The target is FabZ, the 3-hydroxyacyl-[acyl-carrier-protein] dehydratase of Levilactobacillus brevis: MSVLTAAEIMTLIPNRYPILFMDRVDELNPGESITCTKNVTINEEFFQGHFPGNPVMPGVLIIESLAQAASILILKSEQFQGETAYLGAIKQAKFRKVVRPGDVLSLYVEMVKQRSNMGTVKCTASVGEKVACSADLTFIVAAADDKI

The starting binder is an antibody Fv: VH: EVQLLESGGGLVQPGGSLRLSCAASGFTFDNYRDSWVRQAPGKGLEWVSSIRDDGDSTYYADSVKGRFTISRDNSKNTLYLQMNSLRAEDTAVYYCAREEFGPGPDKRGQAVWGQGTTVTVSS VL: QAVLTQPASLSASPGASASLTCTLRSGINVLEYTIYWYQQKPGSPPQYLLRYYSDSRKQQGSGVPSRFSGSKDASANAGILLISGLQSEDEADYYCMILNSSRLVFGGGTKLTVL

The two are predicted to dock like this:
Amino acid sequence: MSVLTAAEIMTLIPNRYPILFMDRVDELNPGESITCTKNVTINEEFFQGHFPGNPVMPGVLIIESLAQAASILILKSEQFQGETAYLGAIKQAKFRKVVRPGDVLSLYVEMVKQRSNMGTVKCTASVGEKVACSADLTFIVAAADDKI
Amino acid sequence: EVQLLESGGGLVQPGGSLRLSCAASGFTFDNYRDSWVRQAPGKGLEWVSSIRDDGDSTYYADSVKGRFTISRDNSKNTLYLQMNSLRAEDTAVYYCAREEFGPGPDKRGQAVWGQGTTVTVSS
Amino acid sequence: QAVLTQPASLSASPGASASLTCTLRSGINVLEYTIYWYQQKPGSPPQYLLRYYSDSRKQQGSGVPSRFSGSKDASANAGILLISGLQSEDEADYYCMILNSSRLVFGGGTKLTVL
């Protein structure tokens, strides 16, 4: 049984179709880690352009999926309730396996470092036992009504 | 499989210093957390300190904060614990442990432990 | 109050089952934590047994017999290690652990005696 459904995820983050890439939260350890699932289906809008006749999930959208999972982890911590997490940096992104329709992504995010209004997470997206993507992400946390 | 070997334990007087080492060998994943966990004679496990594979994300138990420093030398795949201002209550077997975060979400939490090194703090 | 509380000892007969509890203090909820379990035999380092978040999110350590299993009792705010079909080699100390604020928090341990 999932910890959060897609409907519950939409109560926590503002992302919507076509830029919502989490179908459920499978595990959530507040302040520590989160694991989410993204089913990669033939029906994804981005496959129309990436690439005609050869559907491959764009690496940057795998990173976006990890960033959305990280947003949930960060916003569920008690110290950041009522705030918004903005992606500040992407470091050491590596893409090791092509992701195609029919794949199921497991999105793992772990809190590593937190200072002031910034946090660093380590992220891994996997298909089965194979890493598809890894990256370090830095988030900036601000009040929900702050102007960007 | 990663193998861990501690060294640097011994007898030291109160107020003294020791540096423990934990050499890692064998296969490991890039993403891991190294920890020192100690066990006083006849007592349970007590977490002391942790460091991530990046070498910069460090964590300390309140009982050792300010006295102990965890570090790594990634070129030697070696974990260190610098212990200063030692007290009698620091007497314990010190284990190093590595938790590797393999490629899938089901791989985390599998700790590998060393055999331990004994630290005795007495006059 | 200790973050994790385990009974100091437990005895059970060979072939029976033992249920080892790991109770979280009030103010933190067992349903939000992955409970890690370790076994330690005299003179040896601890060894990883298993972790349990839910029935769909759990993991058995390599080489750990299936008679070891994890669960939770939400009404007691506790993680549970169940050992069925007890054998003499199961006599050991058992520790639970959680990650809390990036710290490893161990319970006090339970000494299991198989009589």

The site lies mostly on β-strands of the target. In the starting model, the light chain covers an acidic stretch from target Asp26 to Glu32, along with the nearby N-terminus. The heavy chain meets a surface of mixed charge that includes target Tyr108, Glu110, Val112 and Lys122.

Residues are numbered sequentially along each chain, and those marked heavy or light belong to the binder. Each variant is compared with the parent, the best design up to that point. All structures and effects here are model predictions, and none has been checked by experiment.

## Heavy Arg52Lys

Basically, heavy Arg52Lys pushes predicted binding sharply downward. In the parent, this CDR-H2 arginine forms a salt bridge with target Glu110 and rests against target Lys122. Lysine keeps the positive charge but has a shorter reach and a different hydrogen-bonding geometry. The variant cannot be placed reliably on the target, so its contacts are unknown, but charge alone appears insufficient here. The parent stays.

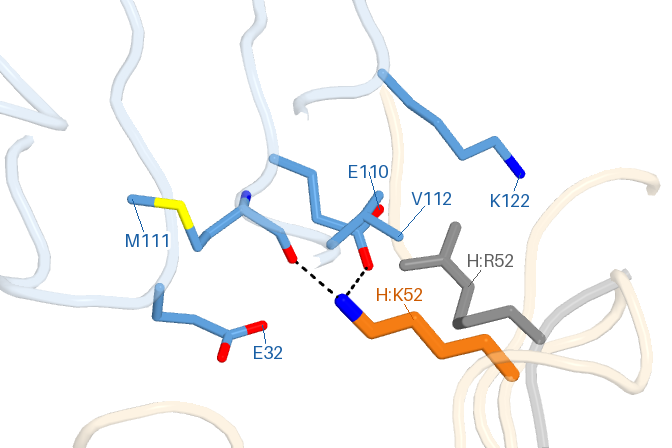
Heavy Arg52Lys, with the old side chain in gray, the new one in orange and target residues, including Glu110, Val112 and Lys122, in blue. Each close-up shows one of several predicted models, with close polar atoms joined by dashes; the text follows the consensus of the predictions, so the two can differ.

## Light Tyr53Asp

The CDR-L2 substitution light Tyr53Asp greatly weakens modelled binding to the target. The tyrosine lies against target Val3 and Glu27 and hydrogen-bonds to the backbone of target Leu28. With aspartate, no dependable binding orientation emerges. Losing the ring while adding a negative charge beside target Asp26 and Glu27 is a plausible cause. The substitution is dropped.

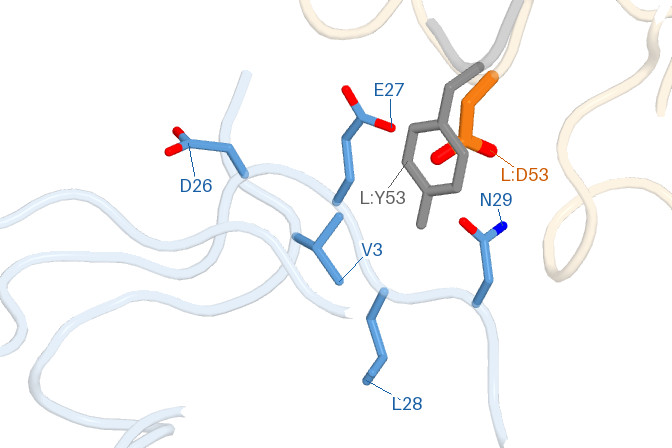
Light Tyr53Asp, superimposed on the parent's pose, beside target Val3, Asp26, Glu27 and Leu28.

## Light Tyr53Phe

Here light Tyr53Phe lowers predicted binding. Phenylalanine still sits against target Val3, Glu27 and Leu28, but it has no hydroxyl to bond with the Leu28 backbone. Other contacts rearrange too: heavy Arg33 switches its salt bridge from target Glu110 to Glu32, and heavy Asp30 lets go of target Arg96. The loss is smaller than with aspartate, which suggests that both ring and hydroxyl contribute. Tyrosine stays.

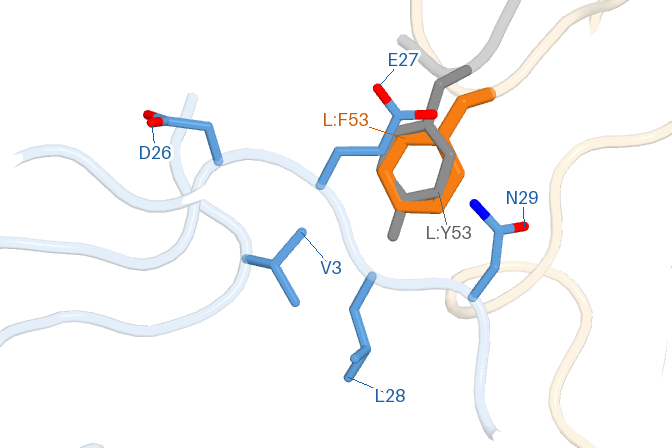
Light Tyr53Phe with target Val3, Glu27 and Leu28.

## Light Arg57Leu

Light Arg57Leu drives computed binding steeply downward. This CDR-L2 arginine lies along target Asp26 and Glu27 and forms a salt bridge with the latter. The leucine variant yields no trustworthy complex, probably because a short, nonpolar side chain offers those carboxylates neither charge nor hydrogen bonds. The parent is unchanged.

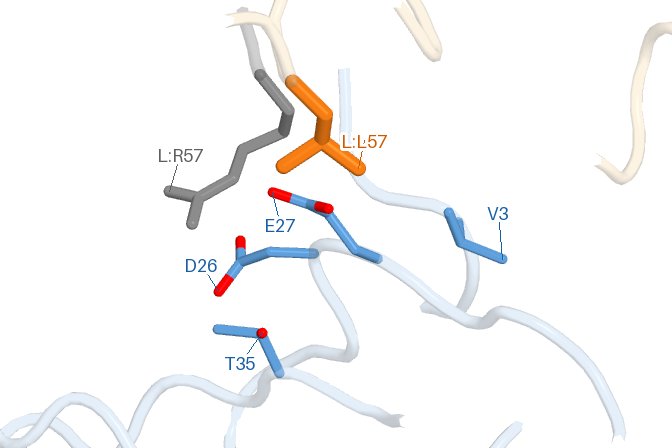
Light Arg57Leu, overlaid on the parent's pose, near target Asp26 and Glu27.

## Heavy Arg52Asn

In CDR-H2, heavy Arg52Asn greatly strengthens predicted binding to the target. Asparagine gives up the salt bridge with target Glu110 and only grazes target Val112 and Lys122. The gains appear in CDR-H3: heavy Arg108 now pairs with target Glu110, heavy Phe101 reaches target Lys122, and heavy Pro105 settles on target Tyr108. Heavy Pro103 loses its contact with target Lys130.

One reading is that a short, neutral residue leaves room for CDR-H3 to engage this patch, whereas a long cation, either arginine or lysine, competes with it. This variant becomes the parent.

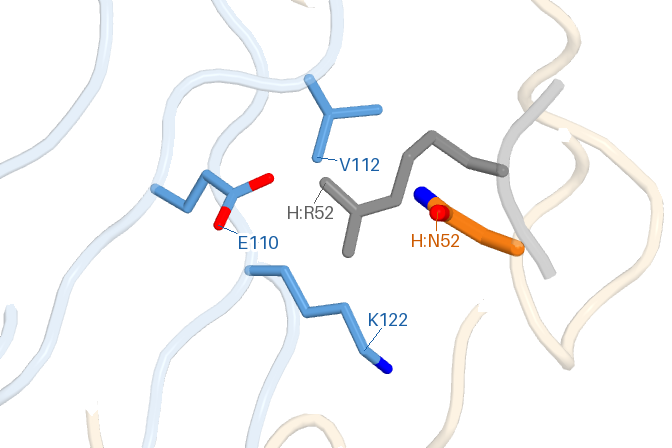
Heavy Arg52Asn with target Glu110, Val112 and Lys122.

## Light Arg57Tyr

Here light Arg57Tyr lowers expected binding by a wide margin. In the new parent, the arginine still contacts target Asp26 and pairs with target Glu27. Tyrosine offers bulk and a hydroxyl but no positive charge, and the model finds no convincing placement for the variant. The missing salt bridge is the likely problem, and arginine is retained.

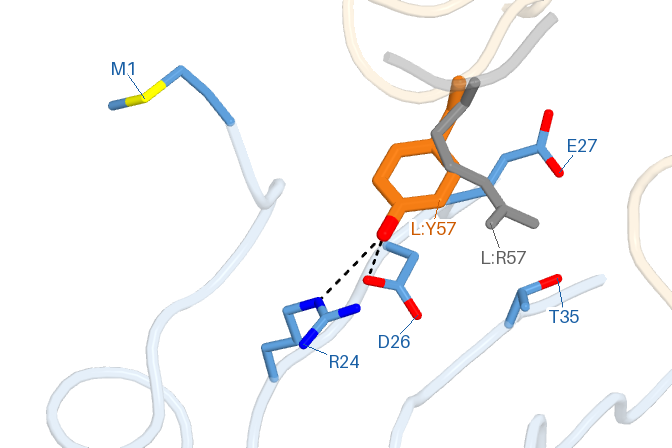
Light Arg57Tyr with target Arg24, Asp26 and Glu27.

## Light Arg57Met

Basically, light Arg57Met sends predicted binding far downward. Methionine resembles the flexible stem of arginine, which runs along target Asp26 and Glu27, but it cannot form the salt bridge. The bound arrangement is again uncertain. Length and flexibility do not seem to replace the charged tip, so the parent stands.

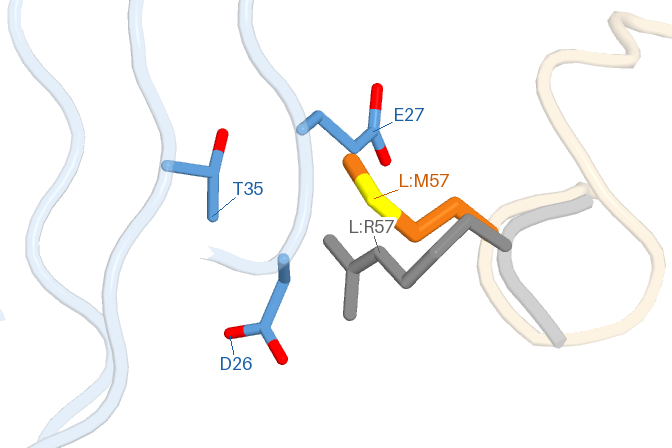
Light Arg57Met, placed on the parent's pose, beside target Asp26, Glu27 and Thr35.

## Light Arg51Asn

The framework substitution light Arg51Asn severely weakens computed binding. Although it lies outside the CDRs, this arginine forms its own salt bridge with target Glu27 in the parent. Asparagine is shorter and neutral, and the variant has no reliable docked structure. Target Glu27 thus looks like an anchor shared by light Arg51 and Arg57. The substitution is not kept.

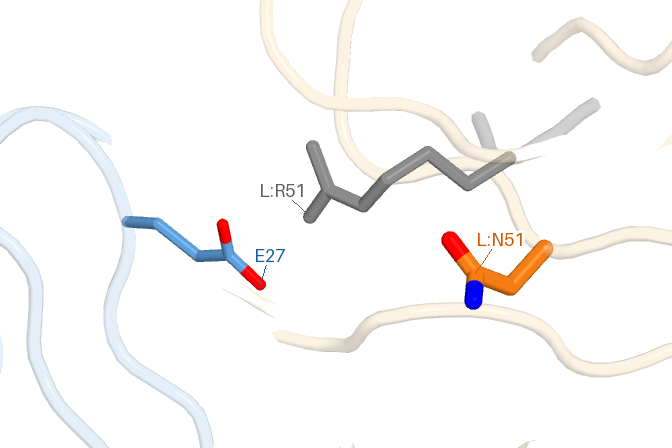
Light Arg51Asn with target Glu27.

## Heavy Pro103Gly

Here heavy Pro103Gly raises predicted binding. The CDR-H3 proline leans on target Glu129, whereas the glycine only brushes target Tyr108 and Thr124. Meanwhile, heavy Asn31 in CDR-H1 gains a hydrogen bond and packing with target Lys122. Glycine allows backbone angles that proline forbids, so the benefit may come from letting the heavy-chain loops seat differently. This variant, carrying heavy Arg52Asn + Pro103Gly, becomes the parent.

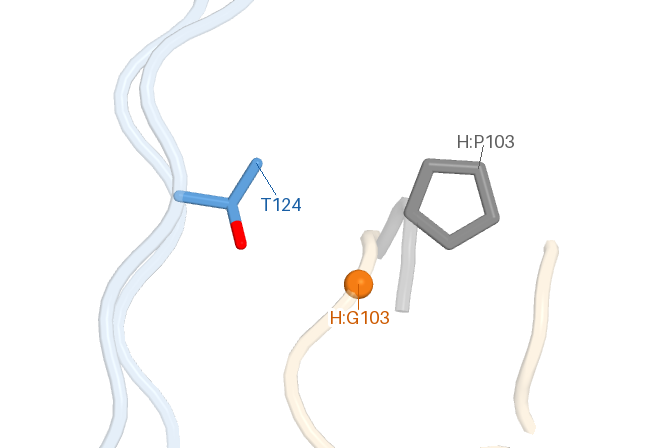
Heavy Pro103Gly near target Thr124, with the previous binder superimposed on the new pose.

## Light Tyr53Thr

Light Tyr53Thr pushes modelled binding strongly downward. The parent's tyrosine spans target Val3, Glu27 and Leu28 and bonds to the Leu28 backbone; threonine touches only Glu27. Heavy Asn31 also loses target Lys122, and new salt bridges from heavy Arg33 and Arg108 to target Glu32 do not compensate. A hydroxyl apparently helps here only on a side chain long enough to deliver it. The parent stays.

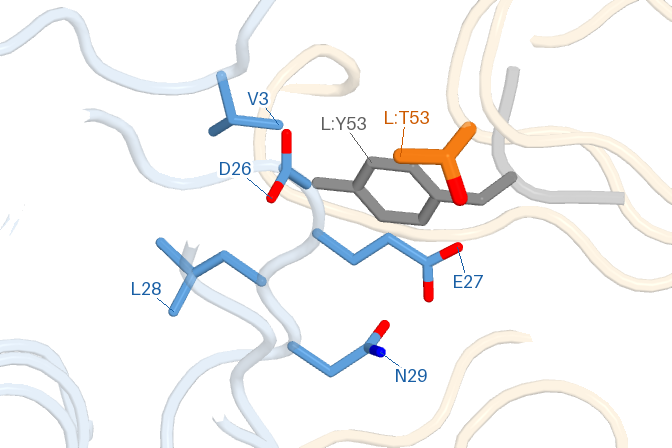
Light Tyr53Thr with target Val3, Glu27 and Leu28.

## Light Tyr33Asn

In CDR-L1, light Tyr33Asn leaves predicted binding about as it is. Both side chains make only glancing contact with target Asn29. Unlike light Tyr53, this tyrosine seems to contribute little through its ring. With no clear gain, the substitution is not carried forward.

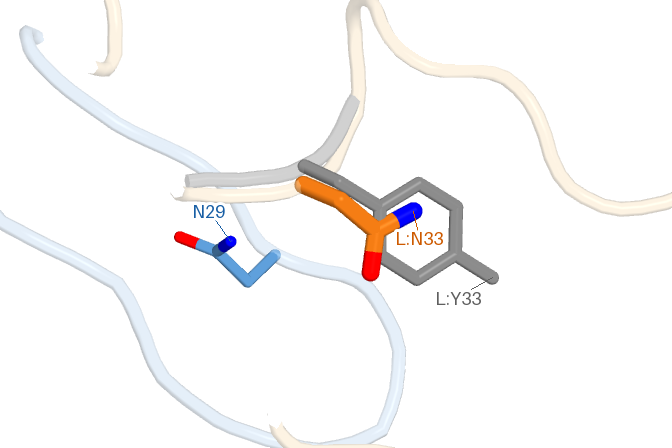
Light Tyr33Asn with target Asn29.

## Light Glu32Ala

Here light Glu32Ala keeps computed binding roughly steady. The CDR-L1 glutamate rests on target Pro30, and alanine does the same. That contact probably needs only the part of the residue nearest the backbone, with little help from the carboxylate. The parent keeps its glutamate.

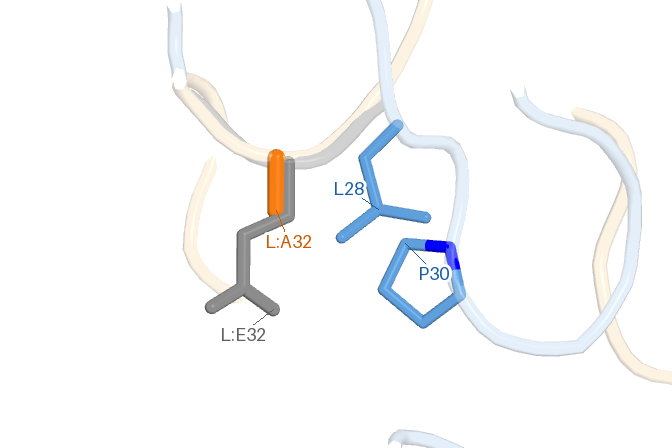
Light Glu32Ala with target Leu28 and Pro30.

## Light Arg57Tyr on the Gly103 parent

With heavy Gly103 now present, light Arg57Tyr pushes predicted binding far downward. This time the contacts can be read: tyrosine still lies against target Asp26 and Glu27, but the salt bridge is gone and the binder shifts on the target.

Salt bridges seen in the starting design return, linking heavy Asp30, Arg33 and Asp53 to target Arg96, Glu110 and Lys122, respectively. At the same time, heavy Asn31 loses target Lys122 and heavy Phe101 loses target Val112. Packing without charge at light 57 appears unable to hold the parent's orientation. The variant is set aside.

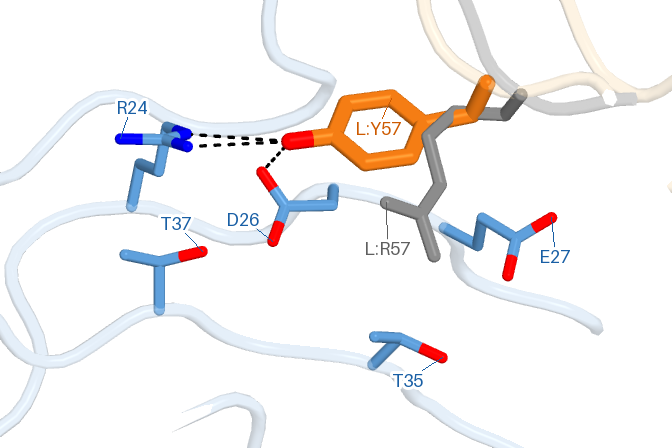
Light Arg57Tyr with target Asp26, Glu27, Thr35 and Thr37.

## Heavy Ser57Val

The CDR-H2 substitution heavy Ser57Val leaves expected binding essentially unchanged. Serine just skims target Val112, while valine packs against target Lys113, and heavy Asp30 gains a salt bridge with target Arg96. The contacts do not explain why these additions bring no clear benefit. The parent is retained.

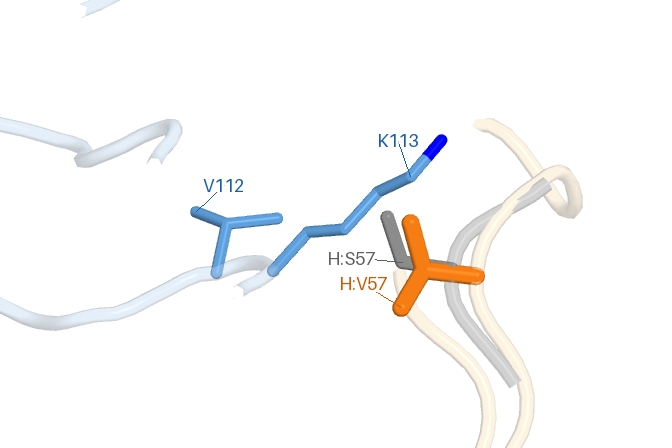
Heavy Ser57Val with target Val112 and Lys113.

## The resulting design

The best design carries heavy Arg52Asn + Pro103Gly and the original light chain. Its interface is modelled with confidence, and it is predicted to bind far better than the starting Fv.

Its sequence is: VH: EVQLLESGGGLVQPGGSLRLSCAASGFTFDNYRDSWVRQAPGKGLEWVSSINDDGDSTYYADSVKGRFTISRDNSKNTLYLQMNSLRAEDTAVYYCAREEFGGGPDKRGQAVWGQGTTVTVSS VL: QAVLTQPASLSASPGASASLTCTLRSGINVLEYTIYWYQQKPGSPPQYLLRYYSDSRKQQGSGVPSRFSGSKDASANAGILLISGLQSEDEADYYCMILNSSRLVFGGGTKLTVL

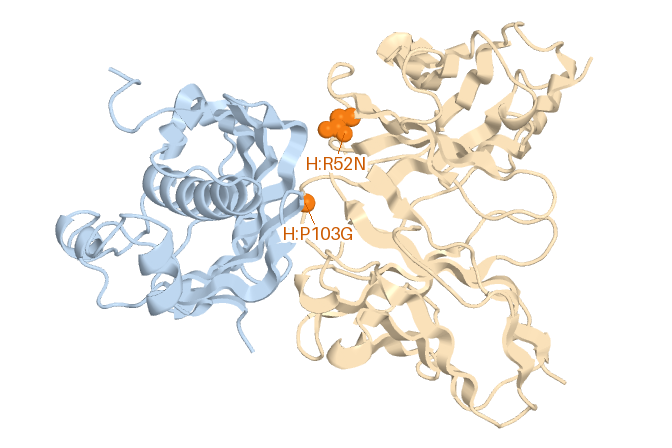
The whole final complex, with the target in pale blue, the binder in pale orange and heavy Arg52Asn + Pro103Gly marked by orange spheres.

## What this target wants from a binder

On the acidic stretch, the predictions favor arginines at light 51 and 57, both paired with target Glu27. They also favor tyrosine at light 53, whose ring covers target Val3, Glu27 and Leu28 while its hydroxyl appears to reach the Leu28 backbone. Around these sit hydrogen bonds from light Thr34 to target Asn29, from light Ser56 to the target Met1 backbone, and from the backbones of light Ser101 and Ser102 to target Glu32, though no variant tests them.

On the heavy side, the predictions favor a short, neutral asparagine at 52 and a flexible glycine at 103. Neither makes much contact, so they probably help by letting other residues engage. In the final model, heavy Phe101 covers target Glu110, Val112 and Lys122, and the heavy Gly102 backbone bonds to target Glu110 and Thr124. Heavy Arg108 pairs with target Glu110, heavy Pro105 rests on target Tyr108, and heavy Asn31 bonds to target Lys122.

Light 32, light 33 and heavy 57 each tolerate the one substitution tried, without clear gain. The predictions argue against removing either positive charge beside target Glu27, giving up the ring or hydroxyl at light 53, or placing a long, positively charged side chain at heavy 52.